Target, a (2Fe-2S) ferredoxin domain-containing protein from Clostridia: MRSLEELKAIKEKAEKTISVRENTGASTITVAMGTCGISNGAREVLTAVIEELNTRGLANIHVTQTGCPGLCHKEPIVTVTVPGKNPYMYGKVTPENVKKIIVQHIVNNQPVTEWLVNLEE

Starting nanobody binder, numbered sequentially: QVQLVESGGGMVQPGGSLRLSCAASGFTLSDYNIAWVRRAPGKGPEWVSTIGSRDGSTYYADSVKGRFTISRDNAKNTLYLQMNSLKPEDTALYYCARVLITLEGGEIRTDAYWGQGTQVTVSS

Predicted complex (target, then binder):
Amino acid sequence: MRSLEELKAIKEKAEKTISVRENTGASTITVAMGTCGISNGAREVLTAVIEELNTRGLANIHVTQTGCPGLCHKEPIVTVTVPGKNPYMYGKVTPENVKKIIVQHIVNNQPVTEWLVNLEE
Amino acid sequence: QVQLVESGGGMVQPGGSLRLSCAASGFTLSDYNIAWVRRAPGKGPEWVSTIGSRDGSTYYADSVKGRFTISRDNAKNTLYLQMNSLKPEDTALYYCARVLITLEGGEIRTDAYWGQGTQVTVSS
């Protein structure tokens, strides 16, 4: 039977290893939480993101918040970043369509191109 | 005390099969969503499969769908991953994970537990 100290050491080693690699290999979902975003429902979008990730038990996804991106007429904005690829920015996101974004873009690796905000131009 | 311990890894030829086990203690597996995650050499963690807490719904990454099956035995508090038709690209350290994301006081918090993993090597 392993001691509590041995179990803690095993857990800490695993967490450190995964954390280091997650910083380099984890997908990120960022919700813009500036004043314009909040007025247009960004809090409800963030809640829907968390609920969907927890419901599906998706590991290795970082959820973050950011300030206003300067695109108030496109808010709520959700940005999905898959490691090794450019960020994909979605505009006028709702709690309903963010669930599709998570399933299609993150689970099935197929961005929802019709909802993207194009910043290159 | 939450603990996850993986076993069942080994060396197999392409096309072979393995069954991985994840023994849980300190919590009841069926109360949580539990995932299998793998880490190939030189790569970050890759989600493989999840079994849901409520109705036991199963979810798979496209790369393993049709070849891998997640299941659990509630009496043994043990999670399984049956891996069939193994390919060299399935070579990785496999571990099970319990991850829960919450929003507390405006801050996003992640509660995460992982095992040490079990090595799967697919080569001729």

Every structure and binding outcome here is a computed prediction, not a measurement.

## Candidate 1

Q: Binder Asp111 makes no steady target contact. With glutamate in its place, would the binder do better or worse than the starting reference?

A: Better, by prediction, so this becomes the reference. The pose shifts and binder Tyr59 meets target Thr55, but Glu111 has no steady contact to explain the gain.

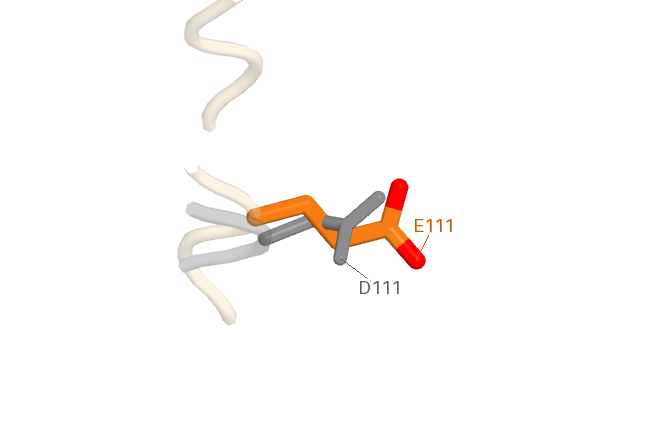
Glutamate (orange) in place of Asp111 (gray), with no target residue (blue in other close-ups) near enough to draw. Each close-up shows one of several predicted models, with close polar atoms joined by dashes; some don't hold up in repeat predictions, and the text doesn't count them.

## Candidate 2

Q: Binder Asn33 hydrogen-bonds to the backbone of target Asn54. Would histidine in its place hurt binding?

A: Yes, it is predicted to hurt. Histidine keeps that bond, adds another to target Thr55's backbone and rests against Asn54, Thr55 and Gly57. These contacts leave the loss unexplained.

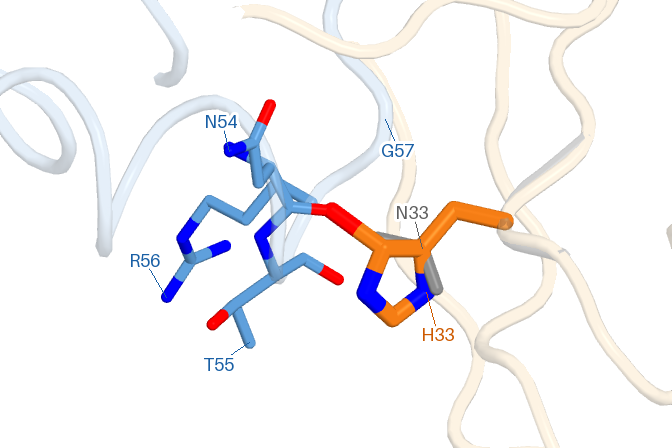
Histidine in place of Asn33, overlaid in the new pose, with target Asn54 to Gly57.

## Candidate 3

Q: Binder Tyr113 grazes target Lys16. How does aspartate in its place alter recognition?

A: Predicted recognition worsens sharply, and no reliable pose emerges. The ring may support the binder's own CDR3 loop.

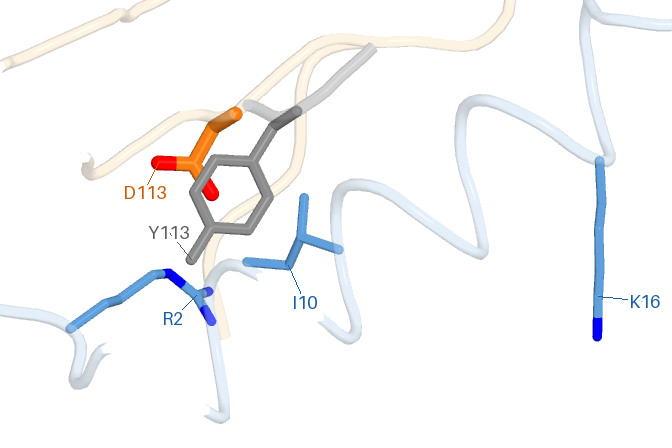
Aspartate in place of Tyr113, with target Arg2, Ile10 and Lys16.

## Candidate 4

Q: Binder Ile101 lies against target Ile50 and Leu53, and its backbone hydrogen-bonds to Asn54. How does tyrosine in its place rate?

A: Highly beneficial, by prediction, and it joins the reference. In a shifted pose, tyrosine keeps those contacts, packs against target Asn54, Leu58 and Ile61, and hydrogen-bonds to the backbones of Leu58 and Ile61. Its ring probably fills a hydrophobic space between helix and strand while its hydroxyl satisfies backbone groups.

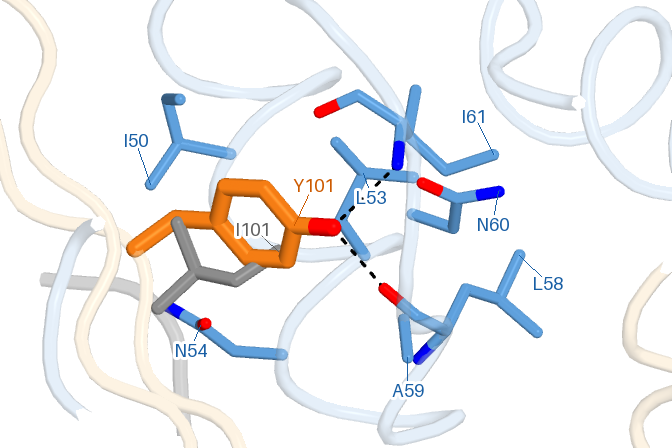
Tyrosine in place of Ile101, with target Ile50, Leu53, Asn54, Leu58 and Ile61.

## Candidate 5

Q: Say we put tyrosine in place of binder Ala35, which brushes target Arg56 and Gly57. Gain, loss or no real change?

A: A large predicted loss, with no dependable pose. There is probably too little room for a ring.

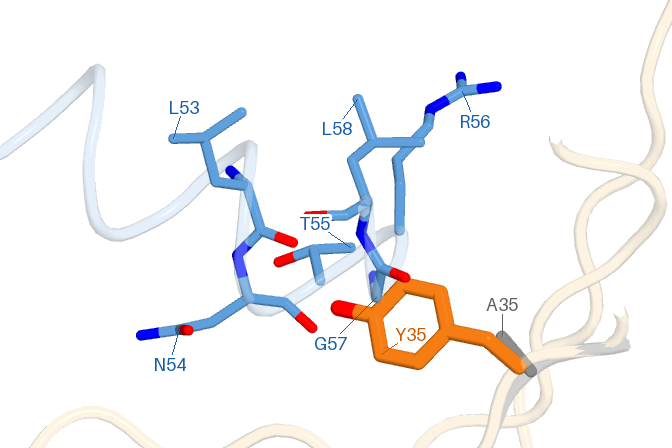
Tyrosine in place of Ala35, laid onto the reference pose, with target Leu53 to Leu58.

## Candidate 6

Q: Binder Ile108 touches target Ile50, Val63 and Gln65. Would valine in its place bind better or worse?

A: Neither; predicted binding is about the same, and the reference stands. The pose shifts, parting binder Asp62 from target Asn108 and binder Tyr101 from target Ile50. Valine loses target Gln65 but keeps Ile50 and Val63, which may be enough hydrophobic contact.

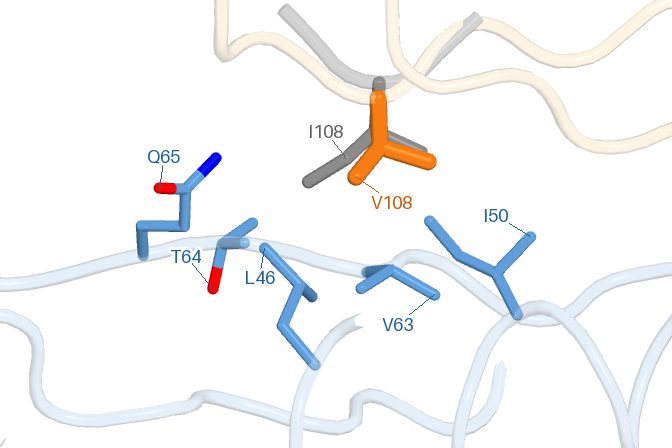
Valine in place of Ile108, with target Ile50, Val63 and Gln65.

## Candidate 7

Q: Would aspartate in place of binder Ala35, which lightly touches target Arg56 and Gly57, hurt binding?

A: Yes, it is predicted to hurt badly, leaving no convincing pose. Burying a charge is costly, and since tyrosine also fares poorly, this spot seems to need something small and uncharged.

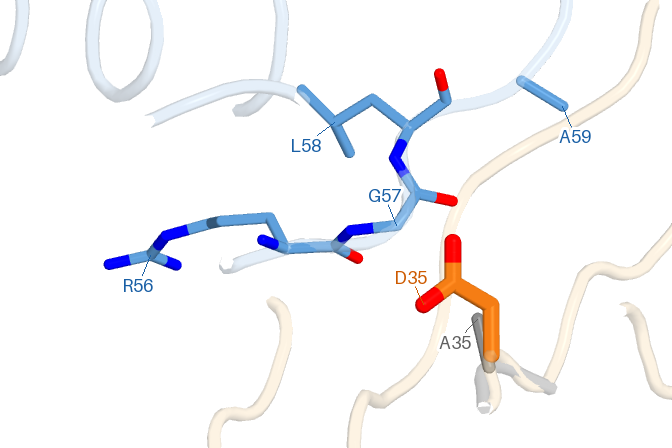
Aspartate in place of Ala35, laid onto the reference pose, with target Arg56 to Ala59.

## Candidate 8

Q: Binder Arg109 and Glu111 have no lasting target contacts. How does recognition change with tyrosine in place of Arg109 and aspartate in place of Glu111?

A: Predicted recognition worsens greatly, and the pose is uncertain. Aspartate undoes an earlier favorable edit, but each edit's share of this loss is unknown.

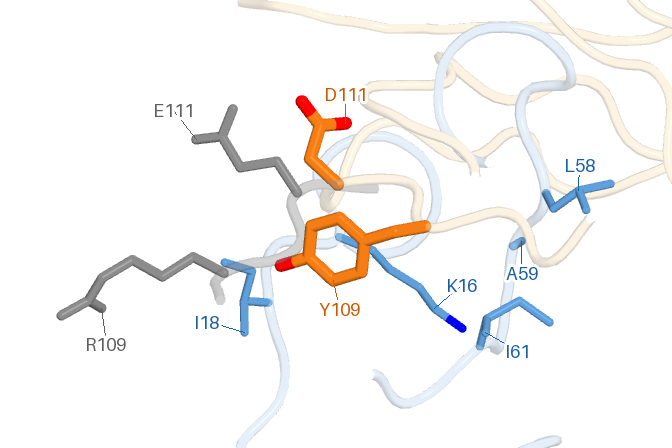
Tyrosine and aspartate in place of Arg109 and Glu111, laid onto the reference pose, with target Lys16, Ile18, Leu58, Ala59 and Ile61.

## Candidate 9

Q: Binder Val99 rests on target Ala59. How would you rate tyrosine in its place?

A: Very harmful, by prediction. Tyrosine keeps Ala59 and reaches target Val20, but the pose shifts, and binder Trp47 trades target Arg56 and Val107 for Ala59. The added bulk may unseat the binder.

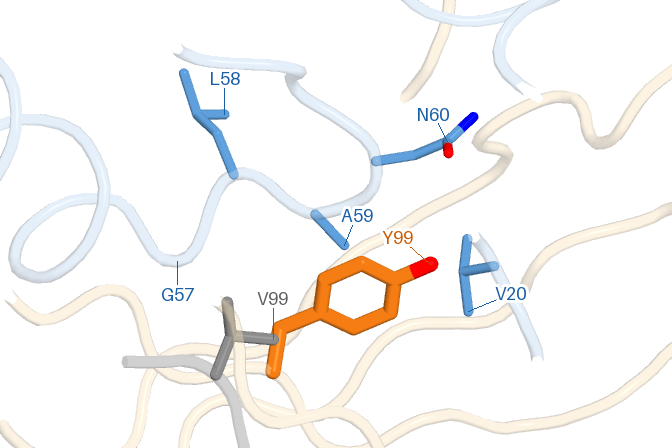
Tyrosine in place of Val99, with target Val20 and Gly57 to Asn60.

## Candidate 10

Q: Binder Thr50 touches target Arg56 and hydrogen-bonds to its backbone, while binder Asp55 has no steady target partner. Say we put glycine in place of Thr50 and arginine in place of Asp55. Gain, loss or no real change?

A: A predicted gain, and both edits enter the reference. Gly50 only skims target Arg56, which binder Tyr59 now leans on, and binder Asp62 gains a backbone hydrogen bond to target Asn108. Extra room or altered charge could help, but neither edit is tested alone.

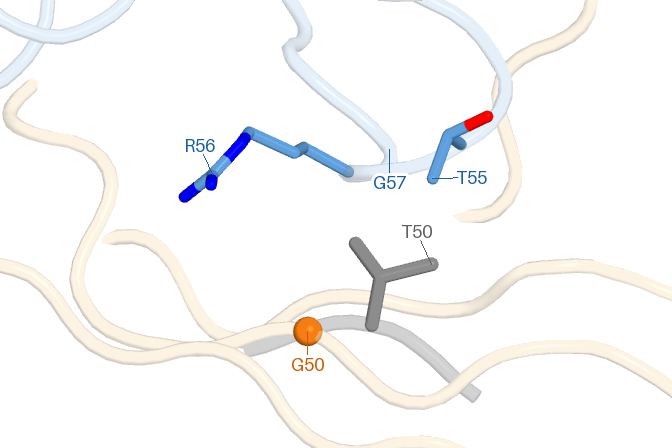
Glycine in place of Thr50, with target Thr55, Arg56 and Gly57.

## Candidate 11

Q: Binder Tyr59 sits against target Thr55 and Arg56. Would tryptophan in its place bind better or worse?

A: Far worse than the reference, by prediction, with no trustworthy pose. The larger ring system may not fit against this helix end.

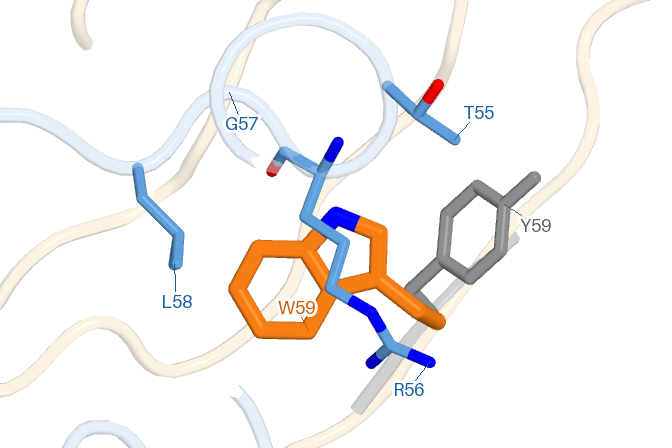
Tryptophan in place of Tyr59, laid onto the reference pose, with target Thr55 to Leu58.

## Candidate 12

Q: The backbone of binder Gly106 hydrogen-bonds to target Gln65. Would glutamine in place of Gly106 hurt binding?

A: Yes, it is expected to hurt severely. The bond survives, but the binder adopts a different pose. The loop may need a backbone shape that favors glycine.

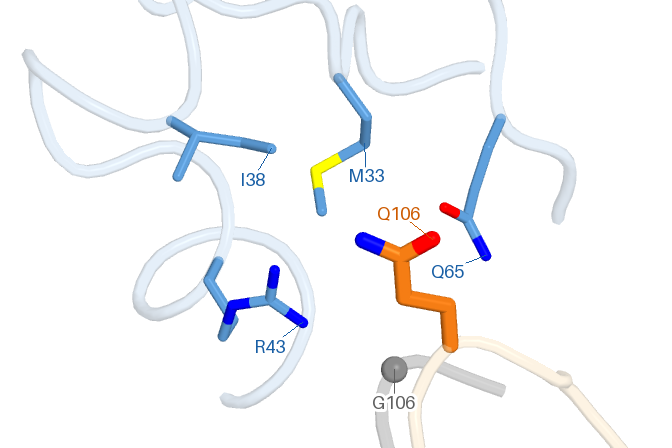
Glutamine in place of Gly106, with target Met33, Ile38, Arg43 and Gln65.

## Candidate 13

Q: Binder Ile108 now contacts target Leu46, Val63, Thr64 and Gln65. How does phenylalanine in its place alter recognition?

A: Predicted recognition worsens. The ring keeps those partners and adds target Ile50, but the pose shifts and binder Leu103 loses target Leu46, suggesting crowding.

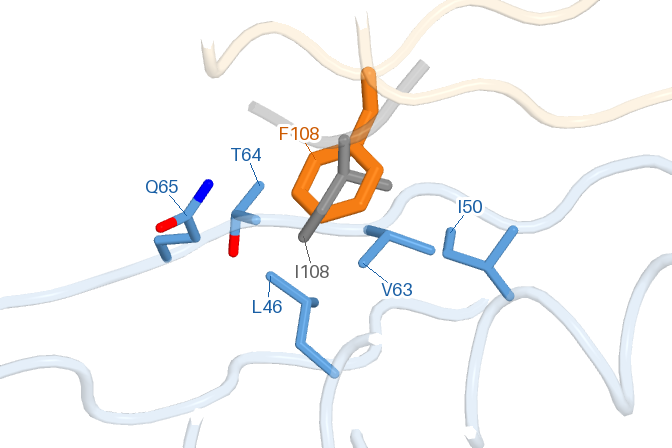
Phenylalanine in place of Ile108, with target Leu46, Ile50 and Val63 to Gln65.

## Candidate 14

Q: How would you rate phenylalanine in place of binder Val99, which touches target Ala59?

A: Harmful, by prediction, although the ring adds target Asn60 and binder Trp47 gains a hydrogen bond to target Gly57's backbone. Both aromatic edits lose here, so a compact side chain probably fits better.

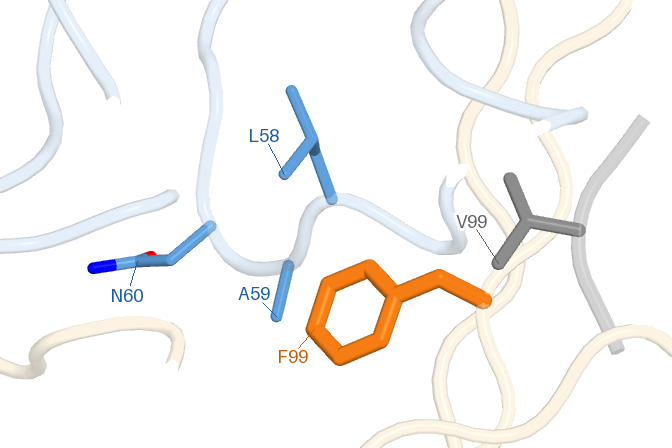
Phenylalanine in place of Val99, with target Leu58, Ala59 and Asn60.

## Candidate 15

Q: Binder Tyr59 touches target Thr55 and Arg56, and binder Ile108 touches target Leu46 and Val63 to Gln65. Say we put asparagine in place of Tyr59 and tryptophan in place of Ile108. Gain, loss or no real change?

A: A large predicted loss, in a different pose. Asn59 meets target Thr17 and Ile18, hydrogen-bonding to Thr17's backbone. Trp108 hydrogen-bonds to target Glu52 and lies against Arg56, Leu58, Val103 and Val107. Either edit could be what disrupts the earlier fit.

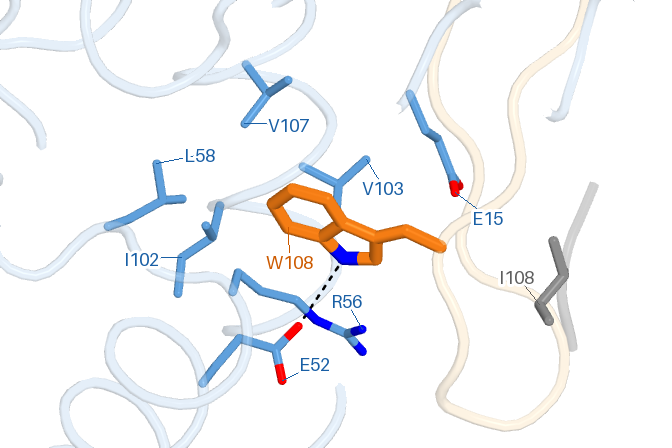
Tryptophan in place of Ile108, overlaid in the new pose, with target Glu52, Arg56, Leu58, Val103 and Val107.

## Candidate 16

Q: Binder Tyr101 nestles among target Ile50, Leu53, Asn54, Ile61 and Val63, hydrogen-bonding to Asn54, Leu58 and Ile61. Would serine in its place bind better or worse?

A: Far worse, by prediction. Only the Ile50 contact and the backbone bond to Asn54 remain. Serine has a hydroxyl but seems too short to fill the space or reach the target backbone.

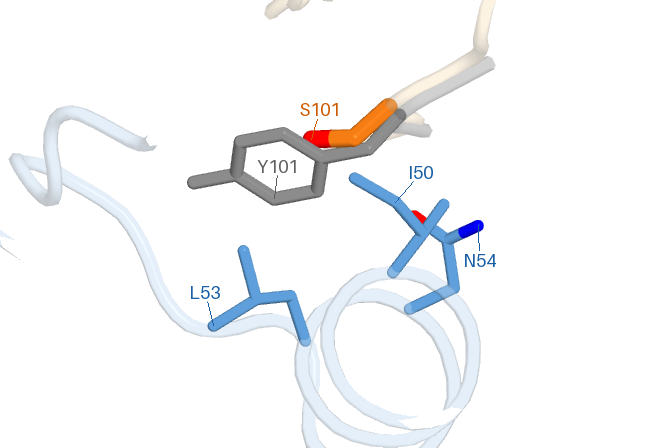
Serine in place of Tyr101, overlaid in the new pose, with target Ile50, Leu53 and Asn54.

## Candidate 17

Q: Would methionine in place of binder Tyr101, which bridges that same target helix and strand, hurt binding?

A: Yes, it is predicted to hurt greatly. In a shifted pose, methionine touches target Ile50, Leu53 and Val63 and keeps the backbone bond to Asn54, but the bonds to Leu58 and Ile61 vanish. A flexible hydrophobic chain apparently cannot replace the ring and hydroxyl.

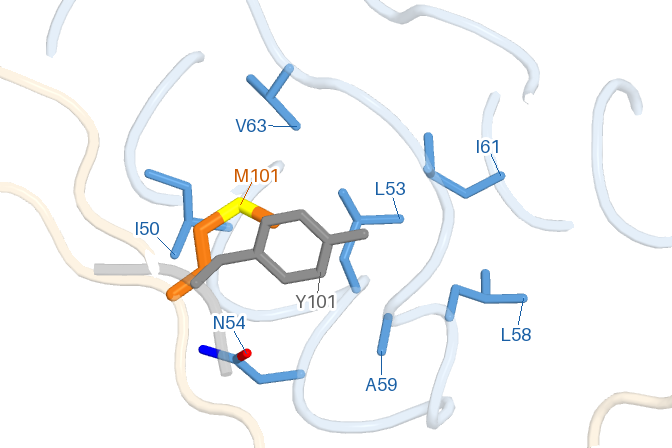
Methionine in place of Tyr101, with target Ile50, Leu53, Asn54, Leu58, Ile61 and Val63.

## Candidate 18

Q: Binder Leu100 grazes target Asn54, and binder Thr102 makes no steady target contact. How does recognition change with isoleucine in place of Leu100 and arginine in place of Thr102?

A: Predicted recognition is essentially unchanged, so neither edit is kept. Binder Asn33 picks up target Thr55, but both edited residues stay peripheral, which probably explains the tolerance.

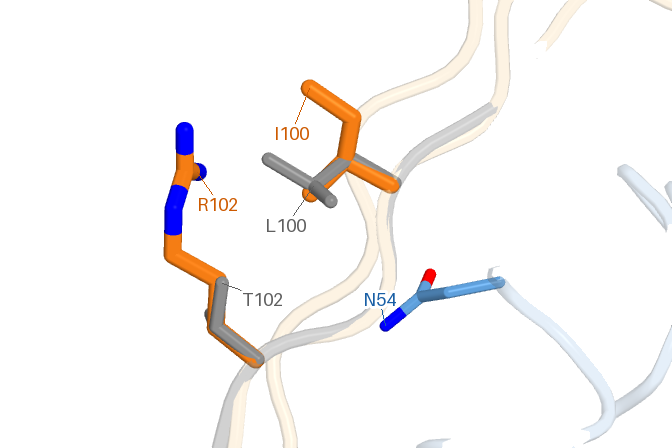
Isoleucine and arginine in place of Leu100 and Thr102, with target Asn54.

## What the predictions favor

The best design is candidate 10: QVQLVESGGGMVQPGGSLRLSCAASGFTLSDYNIAWVRRAPGKGPEWVSGIGSRRGSTYYADSVKGRFTISRDNAKNTLYLQMNSLKPEDTALYYCARVLYTLEGGEIRTEAYWGQGTQVTVSS

It carries Gly50, Arg55, Tyr101 and Glu111 and is predicted to bind far better than the start, with a confidently modeled interface.

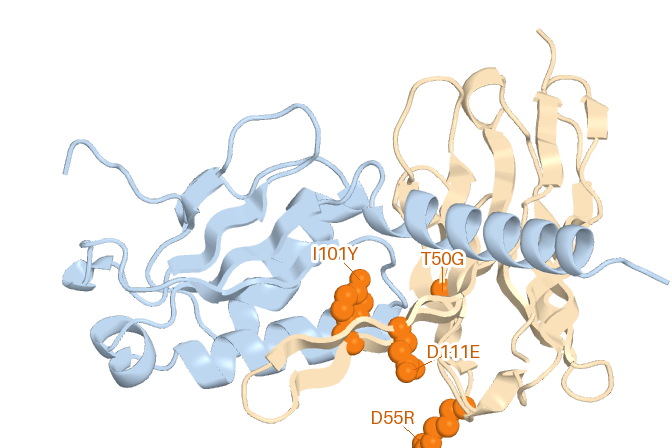
The final complex, target pale blue and binder pale orange, with side chains that differ from the start as orange spheres.

Above all, the predictions favor tyrosine at binder position 101, combining hydrophobic packing with hydrogen bonds to the backbones of target Leu58 and Ile61. Nearby, they favor compact, branched side chains: valine at 99 against target Ala59, and isoleucine or valine at 108 against target Val63. Glycine suits binder position 106, beside target Gln65.

Around the target's helix end and loop, Asn54 to Leu58, the preferred binder residues are Asn33, a small Ala35 and Tyr59, alongside the unedited Trp47. Binder Gly50 and Arg55 are supported only as a pair, and Glu111 helps for unclear reasons.

The predictions disfavor aromatic bulk at binder positions 35, 99 and 108, tryptophan at 59, and aspartate at 35 or 113. Extra contacts alone do not make a better design, and a residue that hardly touches the target can still be costly to change.